# Mutating a minibinder against superoxide dismutase

The binder covers a mostly helical surface of its target, a superoxide dismutase from Amniota. A helix rich in arginine runs through the site, with a proline and a leucine exposed at its start. Loops border it on one side, and on the other lies a helix that mixes charged and nonpolar side chains. All structures and binding outcomes here are computed estimates, and none has been measured.

Target sequence: MVQVTDVEKANIQSIWSKMMENLEKNGIDIFTRLFREYPETKKYFKNIPLEGNLQEDPLLRSHGRRVMVALNRIIQNLDNWKQVCKILNPLAEKHKIIHSVDVENFQFMLKCVGDVCQDYLGPCYTPEIAESFQKLQSSLYDQVVITYLHSGSD

Starting binder, 84 residues in three helices: QLGLSRAQMDRIEDKYEDLFIEMEEAYDEYFEEAFENGEISKEAFQEALKELEEKMRQYFEENGESEEDLEKFIELFFSAMSNI

Backbone model:
């Protein structure tokens, strides 16, 4: 498990507050990038007509908003990993049990979050901050994998 | 698929934005509680949607909103929650 330092937590929190200032656009951009780079993920979004203008799709806007809020709640609780798990583990289990989502899709989505941070923040997304985010991404994904191994019939 | 056009979805979301967000929050809180109780299942998903539908119907009735808008709202919300 990757442990973020106090400096890395501060880096992540400062950057994320900026992302939340344009939460709906950034949320939509995560999924627009996800569908472009990992087209197989589209199968989980059957109710969204993906041939149109995704920036104006109400269903994608809703999903993007919920992802951004969940990440914000996680990031606000980085001092207490137990609280992070209380937020993350139900989401992971819901995706596995209710929606039959393959676990690697969380890794793809988290990568896209980082890419959107880079695009939105430009030079403010310094290599040090990017490294801090990558450590968080790895820790979150590892926890999702743990939850997937322990949920359902296994 | 939805029986709603993009314009119909936009109109419903714009008109009832606060309620939609409130229902999203209630949906997410339902699953956090279900996880703590070891109760995440497809049955819990359907029960959550049913409970939220009742709240939506109550809101529309109490505020004199049209039945047509209620049915569109329910359809849009269920479609949103049925995506991951």
């Amino acid at each position: 498990m990757v442990q973020v330092t106090d400096v890395e937590k501060a880096n992540i929190q400062s950057i994320w507050s900026k992302m939340m200032e344009n939460l709906e656009k950034n949320g939509i951009d995560i999924f627009t990038r996800l569908f472009r780079e990992y087209p197989e993920t589209k199968k989980y979004f059957k109710n969204i007509p993906l041939e149109g203008n995704l920036q104006e799709d109400p269903l994608l806007r809703s999903h993007g908003r919920r992802v951004m809020v969940a990440l914000n709640r996680i990031i606000q609780n980085l001092d207490n990993w137990k609280q992070v798990c209380k937020i993350l583990n139900p989401l992971a289990e819901k995706h596995k049990i209710i929606h039959s989502v393959d676990v690697e899709n969380f890794q793809f989505m988290l990568k896209c979050v980082g890419d959107v941070c880079q695009d939105y923040l430009g030079p403010c997304y310094t290599p040090e901050i990017a490294e801090s985010f990558q450590k968080l991404q790895s820790s979150l994904y590892d926890q999702v994998v743990i939850t997937y191994l322990h949920s359902g019939s296994d | 698929q939805l029986g709603l056009s993009r314009a119909q979805m936009d109109r419903i979301e714009d008109k009832y934005e606060d309620l939609f967000i409130e229902m999203e929050e209630a949906y997410d809180e339902y699953f956090e509680e279900a996880f703590e109780n070891g109760e995440i299942s497809k049955e819990a998903f359907q029960e959550a949607l049913k409970e939220l539908e009742e709240k939506m119907r109550q809101y529309f009735e109490e505020n004199g909103e049209s039945e047509e808008d209620l049915e569109k709202f329910i359809e849009l919300f269920f479609s949103a929650m049925s995506n991951i």

Each round makes one mutation in the template, the best design so far, and is compared with it. Mutated residues always belong to the binder, and their contact partners to the target.

## Round 1: E13R

E13, in the binder's first helix, rests against target P58 and forms a salt bridge with R61. Swapping it for arginine leaves predicted affinity about the same, and the template stands. R13 loses both contacts and sits near the like charge of target R65. Since even charge reversal is tolerated, the original bridge probably contributes little.

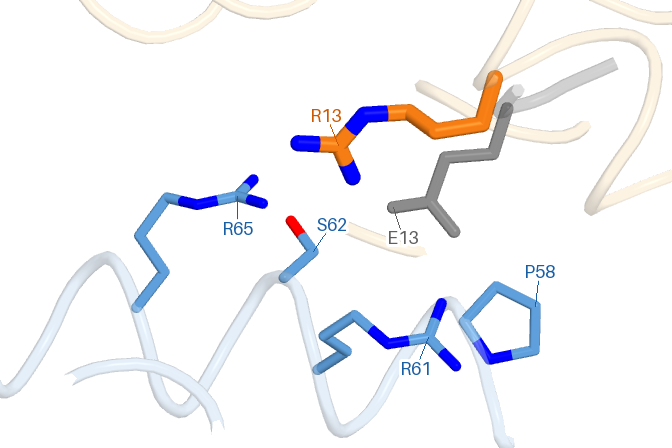
E13R beside target P58, R61, S62 and R65, with the old side chain gray, the new one orange and target residues blue. These views use one predicted model apiece and draw its polar contacts as dashes; the text follows the consensus of the predictions, so the two can differ.

## Round 2: E24V

Binder E24, further along that helix, hydrogen-bonds to target S62, pairs with R65 and lies against R66. The valine variant is an equally good predicted binder and is not adopted. V24 keeps only the R66 contact, while binder D10 gains a salt bridge to target R61. The lost polar bonds may be dispensable, or offset by the new one.

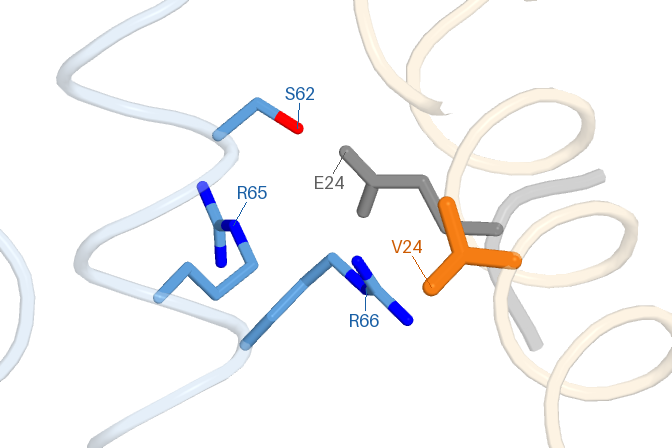
E24V with target S62, R65 and R66.

## Round 3: F35L

F35, late in the first helix, lies across target N89, P90 and E93. With leucine here predicted affinity falls, so phenylalanine stays. L35 reaches the same residues, which leaves the loss without an obvious cause in the contacts. A flat ring may cover the proline and its neighbors better than a branched chain does.

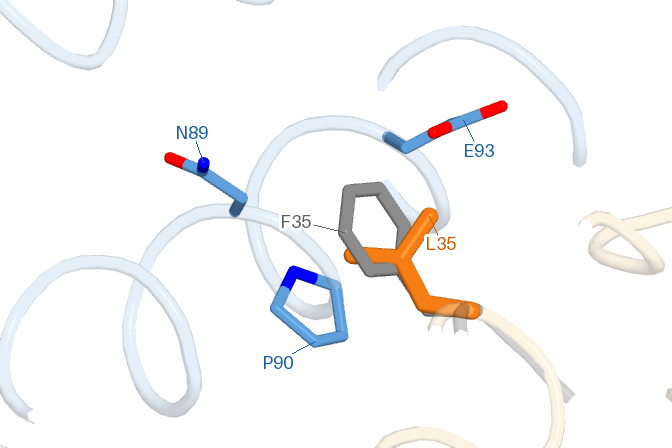
F35L with target N89, P90 and E93.

## Round 4: F31R

Binder F31, a helical turn earlier, leans on target K94. Arginine in its place makes the design far less likely to bind, by the model, and is discarded. No reliable bound arrangement emerges, so there are no new contacts to read. Plausibly, a positive charge is unwelcome beside the lysine, in a spot that held a nonpolar ring.

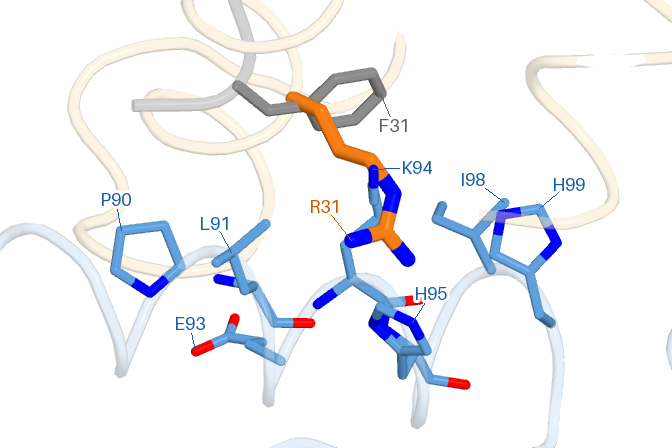
F31R, overlaid on the template's pose, with target P90, E93, K94, H95 and I98.

## Round 5: F31M

The same phenylalanine, with its contact to target K94, now becomes methionine. Predicted affinity holds steady, and the template keeps F31. M31 only grazes P90, K94 and I98, while binder Y27 picks up contact with K94. Taken with the arginine result, this suggests the position needs nonpolar character more than it needs a ring.

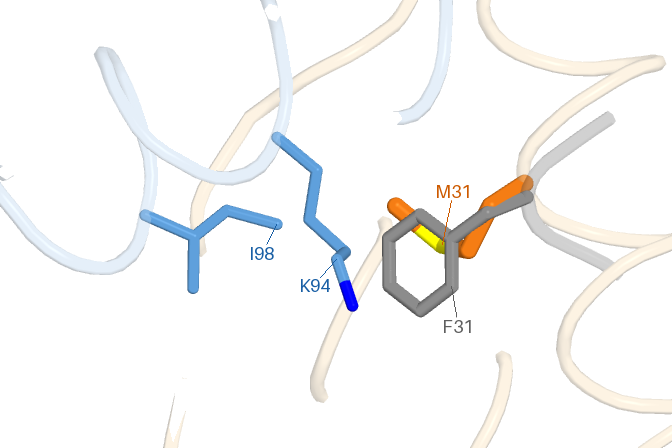
F31M with target K94 and I98.

## Round 6: S82K

S82, in the binder's C-terminal tail, makes only glancing contact with target N47 and H99. Lysine is expected neither to enhance nor to reduce affinity, and is not kept. K82 just brushes H99, so the position seems too peripheral for the added length and charge to matter.

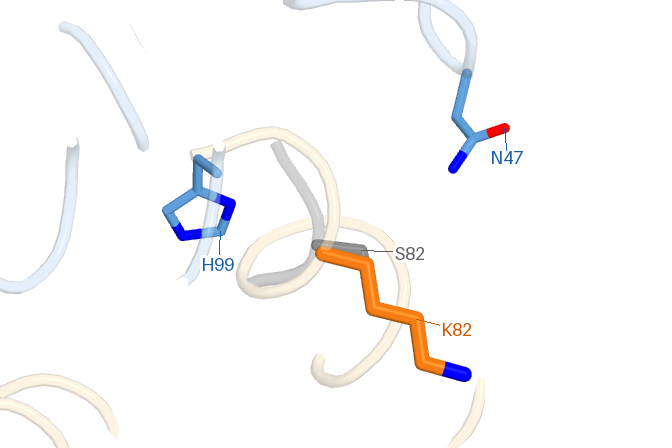
S82K with target N47 and H99.

## Round 7: E32D

E32, in the first helix, forms a salt bridge with target R73. The aspartate variant is predicted to bind more weakly and is set aside. D32 touches P90 but no longer pairs with R73, and binder F35 and I40 lose some of their contacts nearby. The charge is unchanged, but a side chain one carbon shorter apparently cannot reach the arginine.

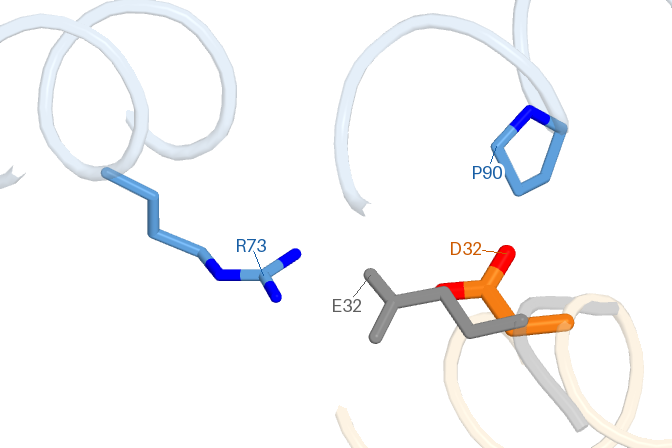
E32D with target R73 and P90.

## Round 8: F45W

Binder F45, in the second helix, sits against target I98. Tryptophan makes no appreciable difference to predicted affinity, and the template is unchanged. W45 meets the same isoleucine and finds no further partner, so there appears to be room for a larger ring but little reward for it.

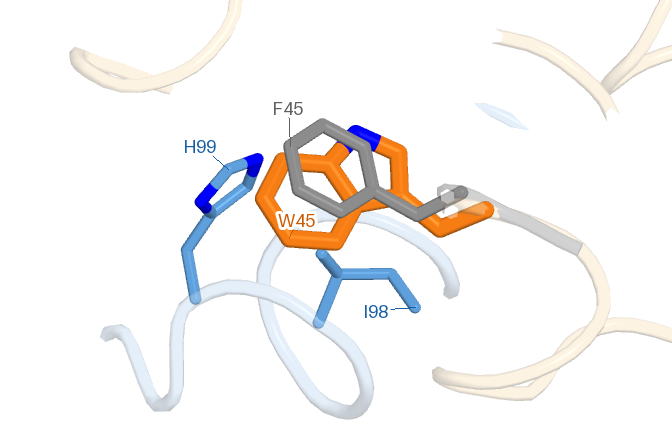
F45W with target I98 and H99.

## Round 9: M81N

M81, at the end of the third helix, lies along target R66. Asparagine gives a poorer predicted binder, so methionine remains. N81 hydrogen-bonds to R66, while binder N83 loses its bond to the backbone of target N47 and other contacts shift. An arginine has a nonpolar stem as well as a charged tip, and covering it may be worth more than a hydrogen bond that must compete with water.

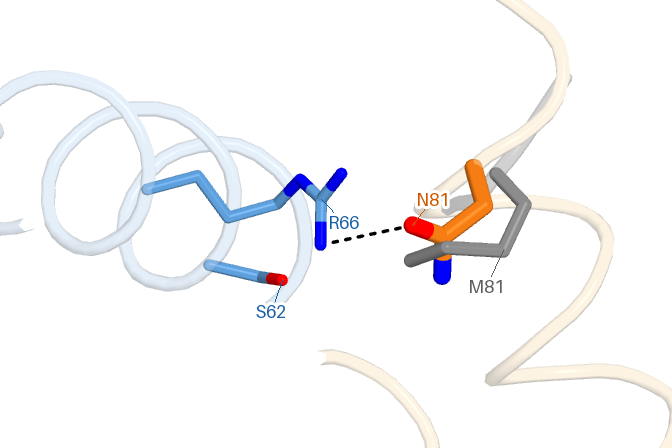
M81N with target S62 and R66.

## Round 10: F35Y

Tyrosine adds a hydroxyl to the F35 ring that spans target N89, P90 and E93. Predicted affinity rises, and F35Y becomes part of the template. Y35 has the same partners, with no hydrogen bond evident. Elsewhere, binder Y27 gains contact with target K94, F31 with I98, and E13 pairs with R65. The contacts offer no single explanation, but a ring with a polar tip may suit this partly polar patch.

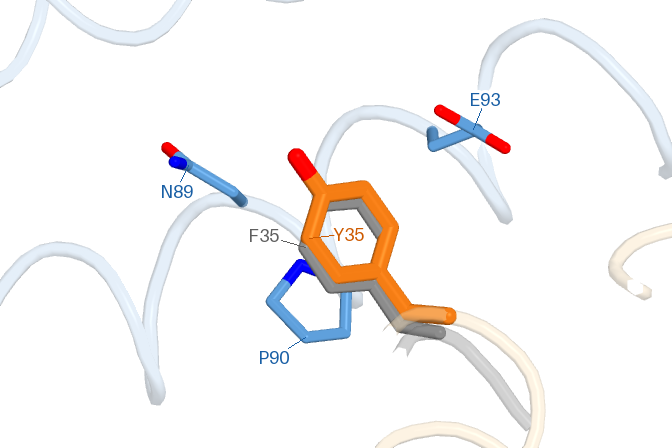
F35Y with target N89, P90 and E93.

## Round 11: N83S

In the new template, tail residue N83 touches target F45 and N47 and hydrogen-bonds to the N47 backbone. With serine the design is about as likely to bind, by the model, and the mutation is not carried forward. S83 gives up N47 and settles against target F45 and H63. The tail seems able to exchange partners at little cost.

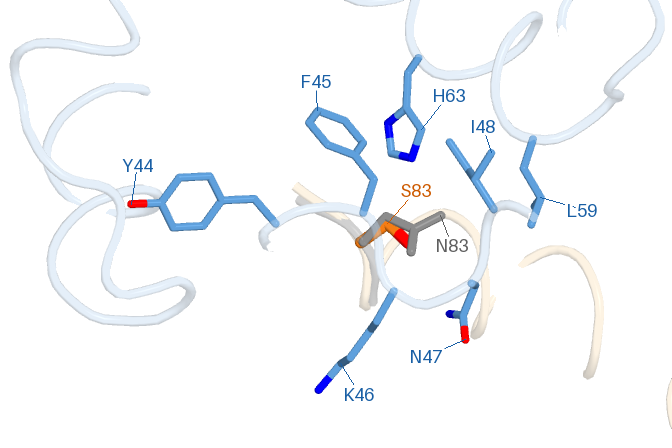
N83S among target Y44, F45, N47, L59 and H63.

## Round 12: N83T

Threonine replaces the same asparagine, which contacts target F45 and N47. Predicted affinity stays level, and N83 is retained. T83 lies against target Y44 and F45 and hydrogen-bonds to H63, while binder S79 loses its backbone bond to N47. Several small polar residues apparently serve equally here.

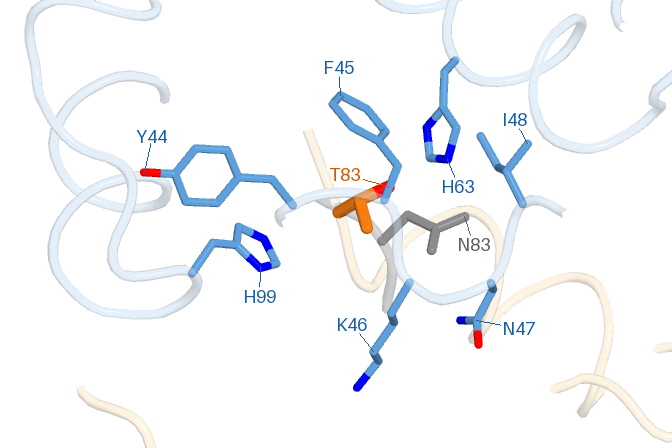
N83T among target Y44, F45, N47, H63 and H99.

## Round 13: E32L

In this template, E32 touches target P90 as well as pairing with R73. Leucine is expected to reduce affinity and is dropped. L32 only skims target K86 and P90, and has no charge to offer R73. As with aspartate, the missing salt bridge is the likely cause.

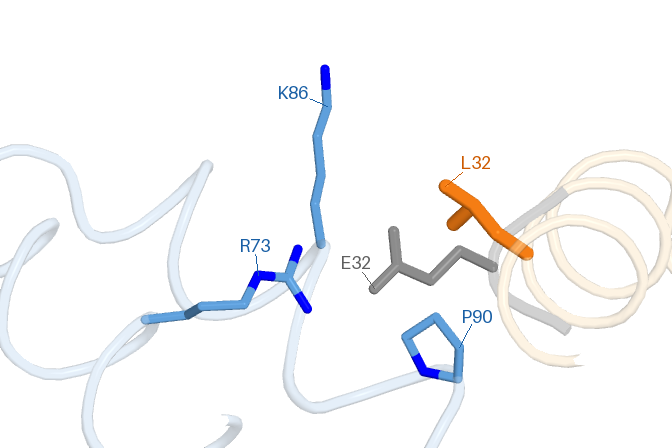
E32L with target R73, K86 and P90.

## Round 14: E32Y

Tyrosine now takes the place of that glutamate beside target R73 and P90. The result is a poorer predicted binder, and E32 stays. Y32 contacts both residues and even hydrogen-bonds to R73. A neutral hydroxyl seems an inadequate substitute for the ion pair, which every replacement tried here loses.

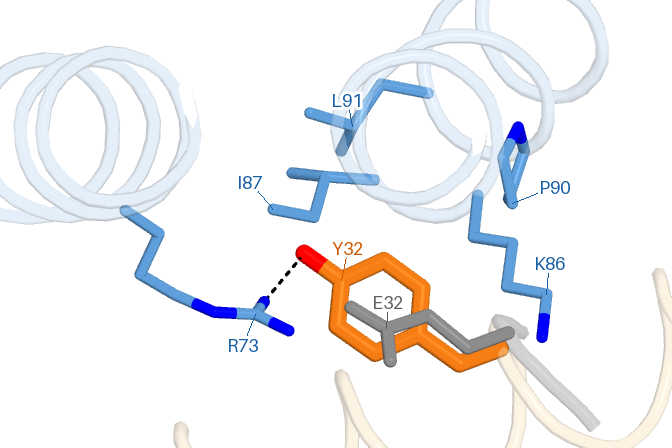
E32Y with target R73, K86, I87, P90 and L91.

## Round 15: Q1S

Q1, at the binder's N-terminus, rests on target N47. Shortening it to serine has no clear effect on predicted affinity, so the template stands. S1 is almost out of reach of N47. Chain ends are often mobile, and this contact probably adds little.

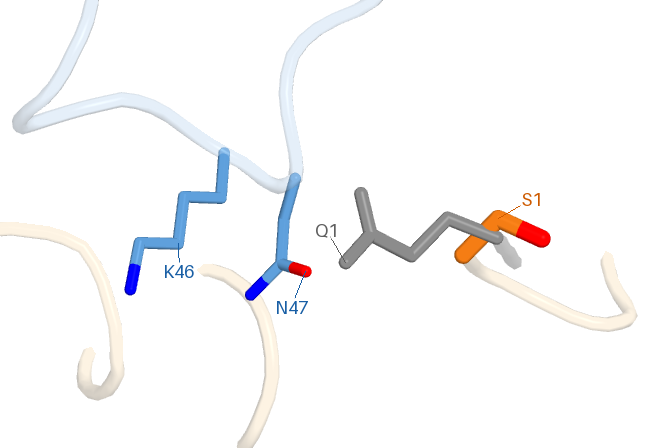
Q1S with target K46 and N47.

## Round 16: Y35E

Y35 covers target N89, P90 and E93. When it becomes glutamate, predicted affinity falls, and the template keeps its tyrosine. E35 still meets N89 and P90 but brings a negative charge close to E93. Repulsion may add to the cost of removing the ring, a cost that leucine also suggested.

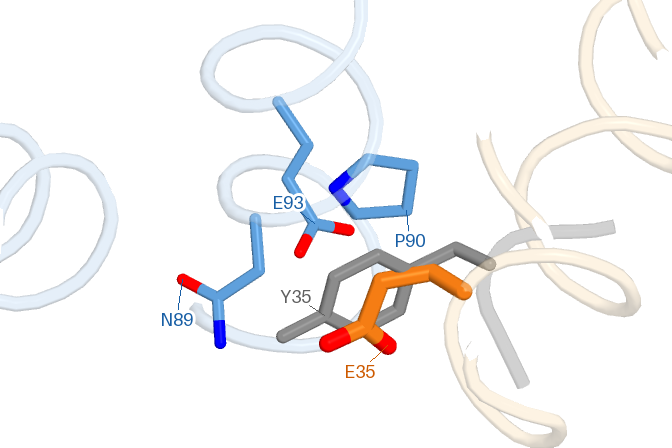
Y35E with target N89, P90 and E93.

## Round 17: F20P

F20, in the middle of the first helix, has only faint contact with target S62 and R65. The proline variant is far less likely to bind, by the model, and is rejected. The prediction yields no dependable complex. Proline lacks the backbone NH that a helix needs, so it probably distorts the helix carrying much of the interface, and losing the ring may also loosen the binder's core.

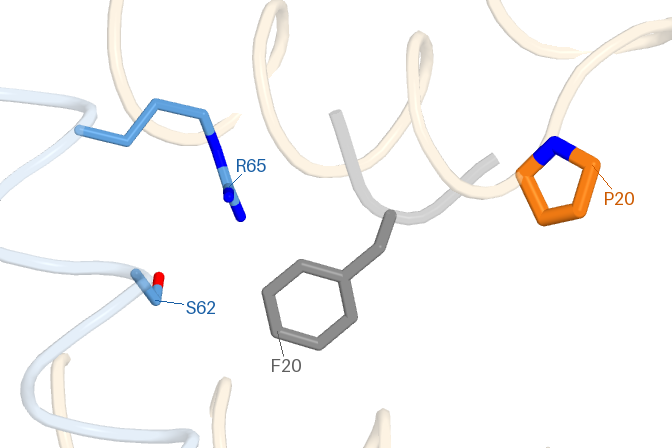
F20P, overlaid on the template's pose, with target S62 and R65.

## Round 18: E13K

E13 now forms salt bridges with both R61 and R65 of the target and touches P58. The lysine variant is predicted to bind about as tightly and is not taken up. K13 merely brushes P58 and S62, while binder D10 pairs with R61. As with arginine, the acid at position 13 looks dispensable, and here a neighbor may partly cover for it.

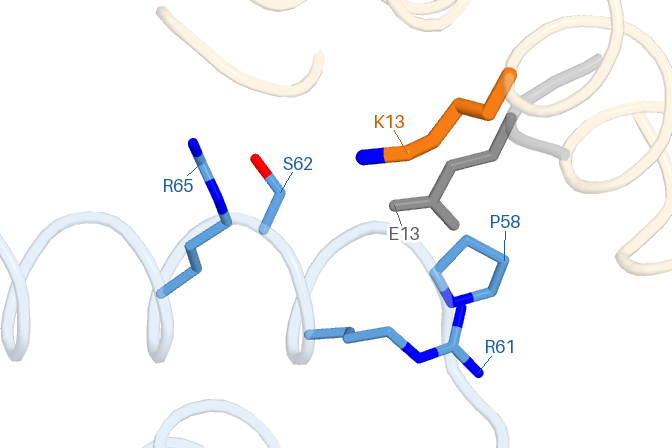
E13K with target P58, R61, S62 and R65.

## Round 19: L76F

L76, in the third helix, contacts target L59. With phenylalanine the design is predicted to bind more tightly, and L76F joins the template. F76 reaches both P58 and L59, and binder M9 gains contact with L59 too. Binder R6 adds a hydrogen bond to the target E51 backbone and D10 pairs with R61, although binder E24 loses its bond to S62. The larger ring probably buries this nonpolar patch more completely.

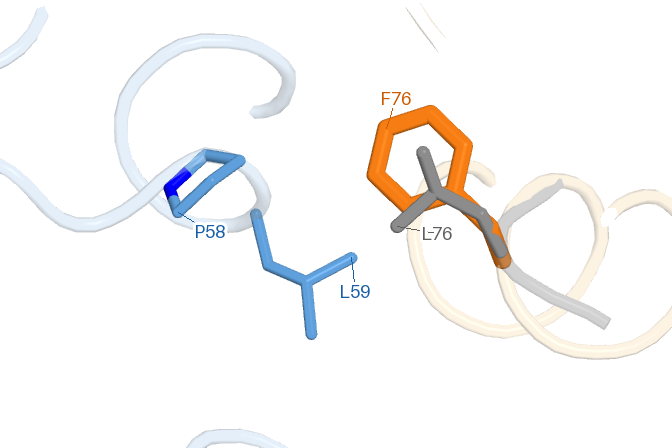
L76F with target P58 and L59.

## The resulting design: F35Y/L76F

The best design carries F35Y/L76F. It is a far better predicted binder than the starting sequence, and its interface is modelled with confidence.

Final sequence: QLGLSRAQMDRIEDKYEDLFIEMEEAYDEYFEEAYENGEISKEAFQEALKELEEKMRQYFEENGESEEDLEKFIEFFFSAMSNI

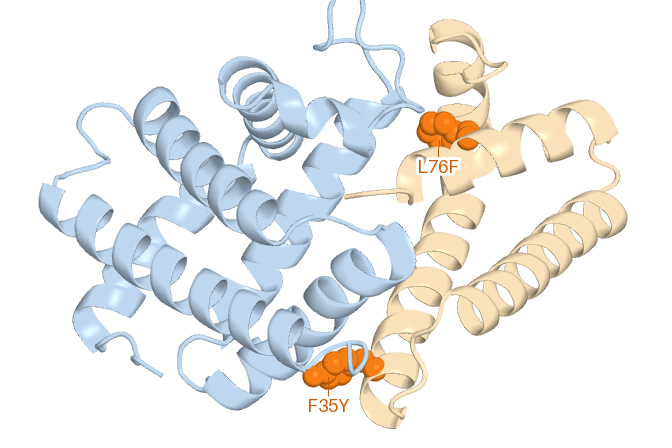
The whole final complex, with the target pale blue, the binder pale orange and the side chains of F35Y/L76F as orange spheres.

## What this target wants from a binder

The predictions favor aromatic rings on two separate patches. At binder position 35, over target N89, P90 and E93, tyrosine does best, followed by phenylalanine, with leucine and glutamate poorer. At position 76, phenylalanine covers target P58 and L59 to better effect than leucine.

They also favor glutamate at binder position 32, where both length and charge seem necessary to engage target R73. Position 31, beside target K94 and I98, suits a nonpolar residue such as phenylalanine or methionine, and position 81 prefers methionine to asparagine against target R66. Binder R6, D28 and I40 keep contacts with target D57, R66 and I98 respectively, but their importance is untested.

Binder positions 1, 13, 24, 45, 82 and 83 tolerate the substitutions tried, so a modelled salt bridge or hydrogen bond does not by itself mark a residue as essential. The changes to avoid, by these predictions, are shortening or neutralizing E32, removing the ring at 35, placing asparagine at 81 and, above all, putting arginine at 31 or proline in the first helix at 20.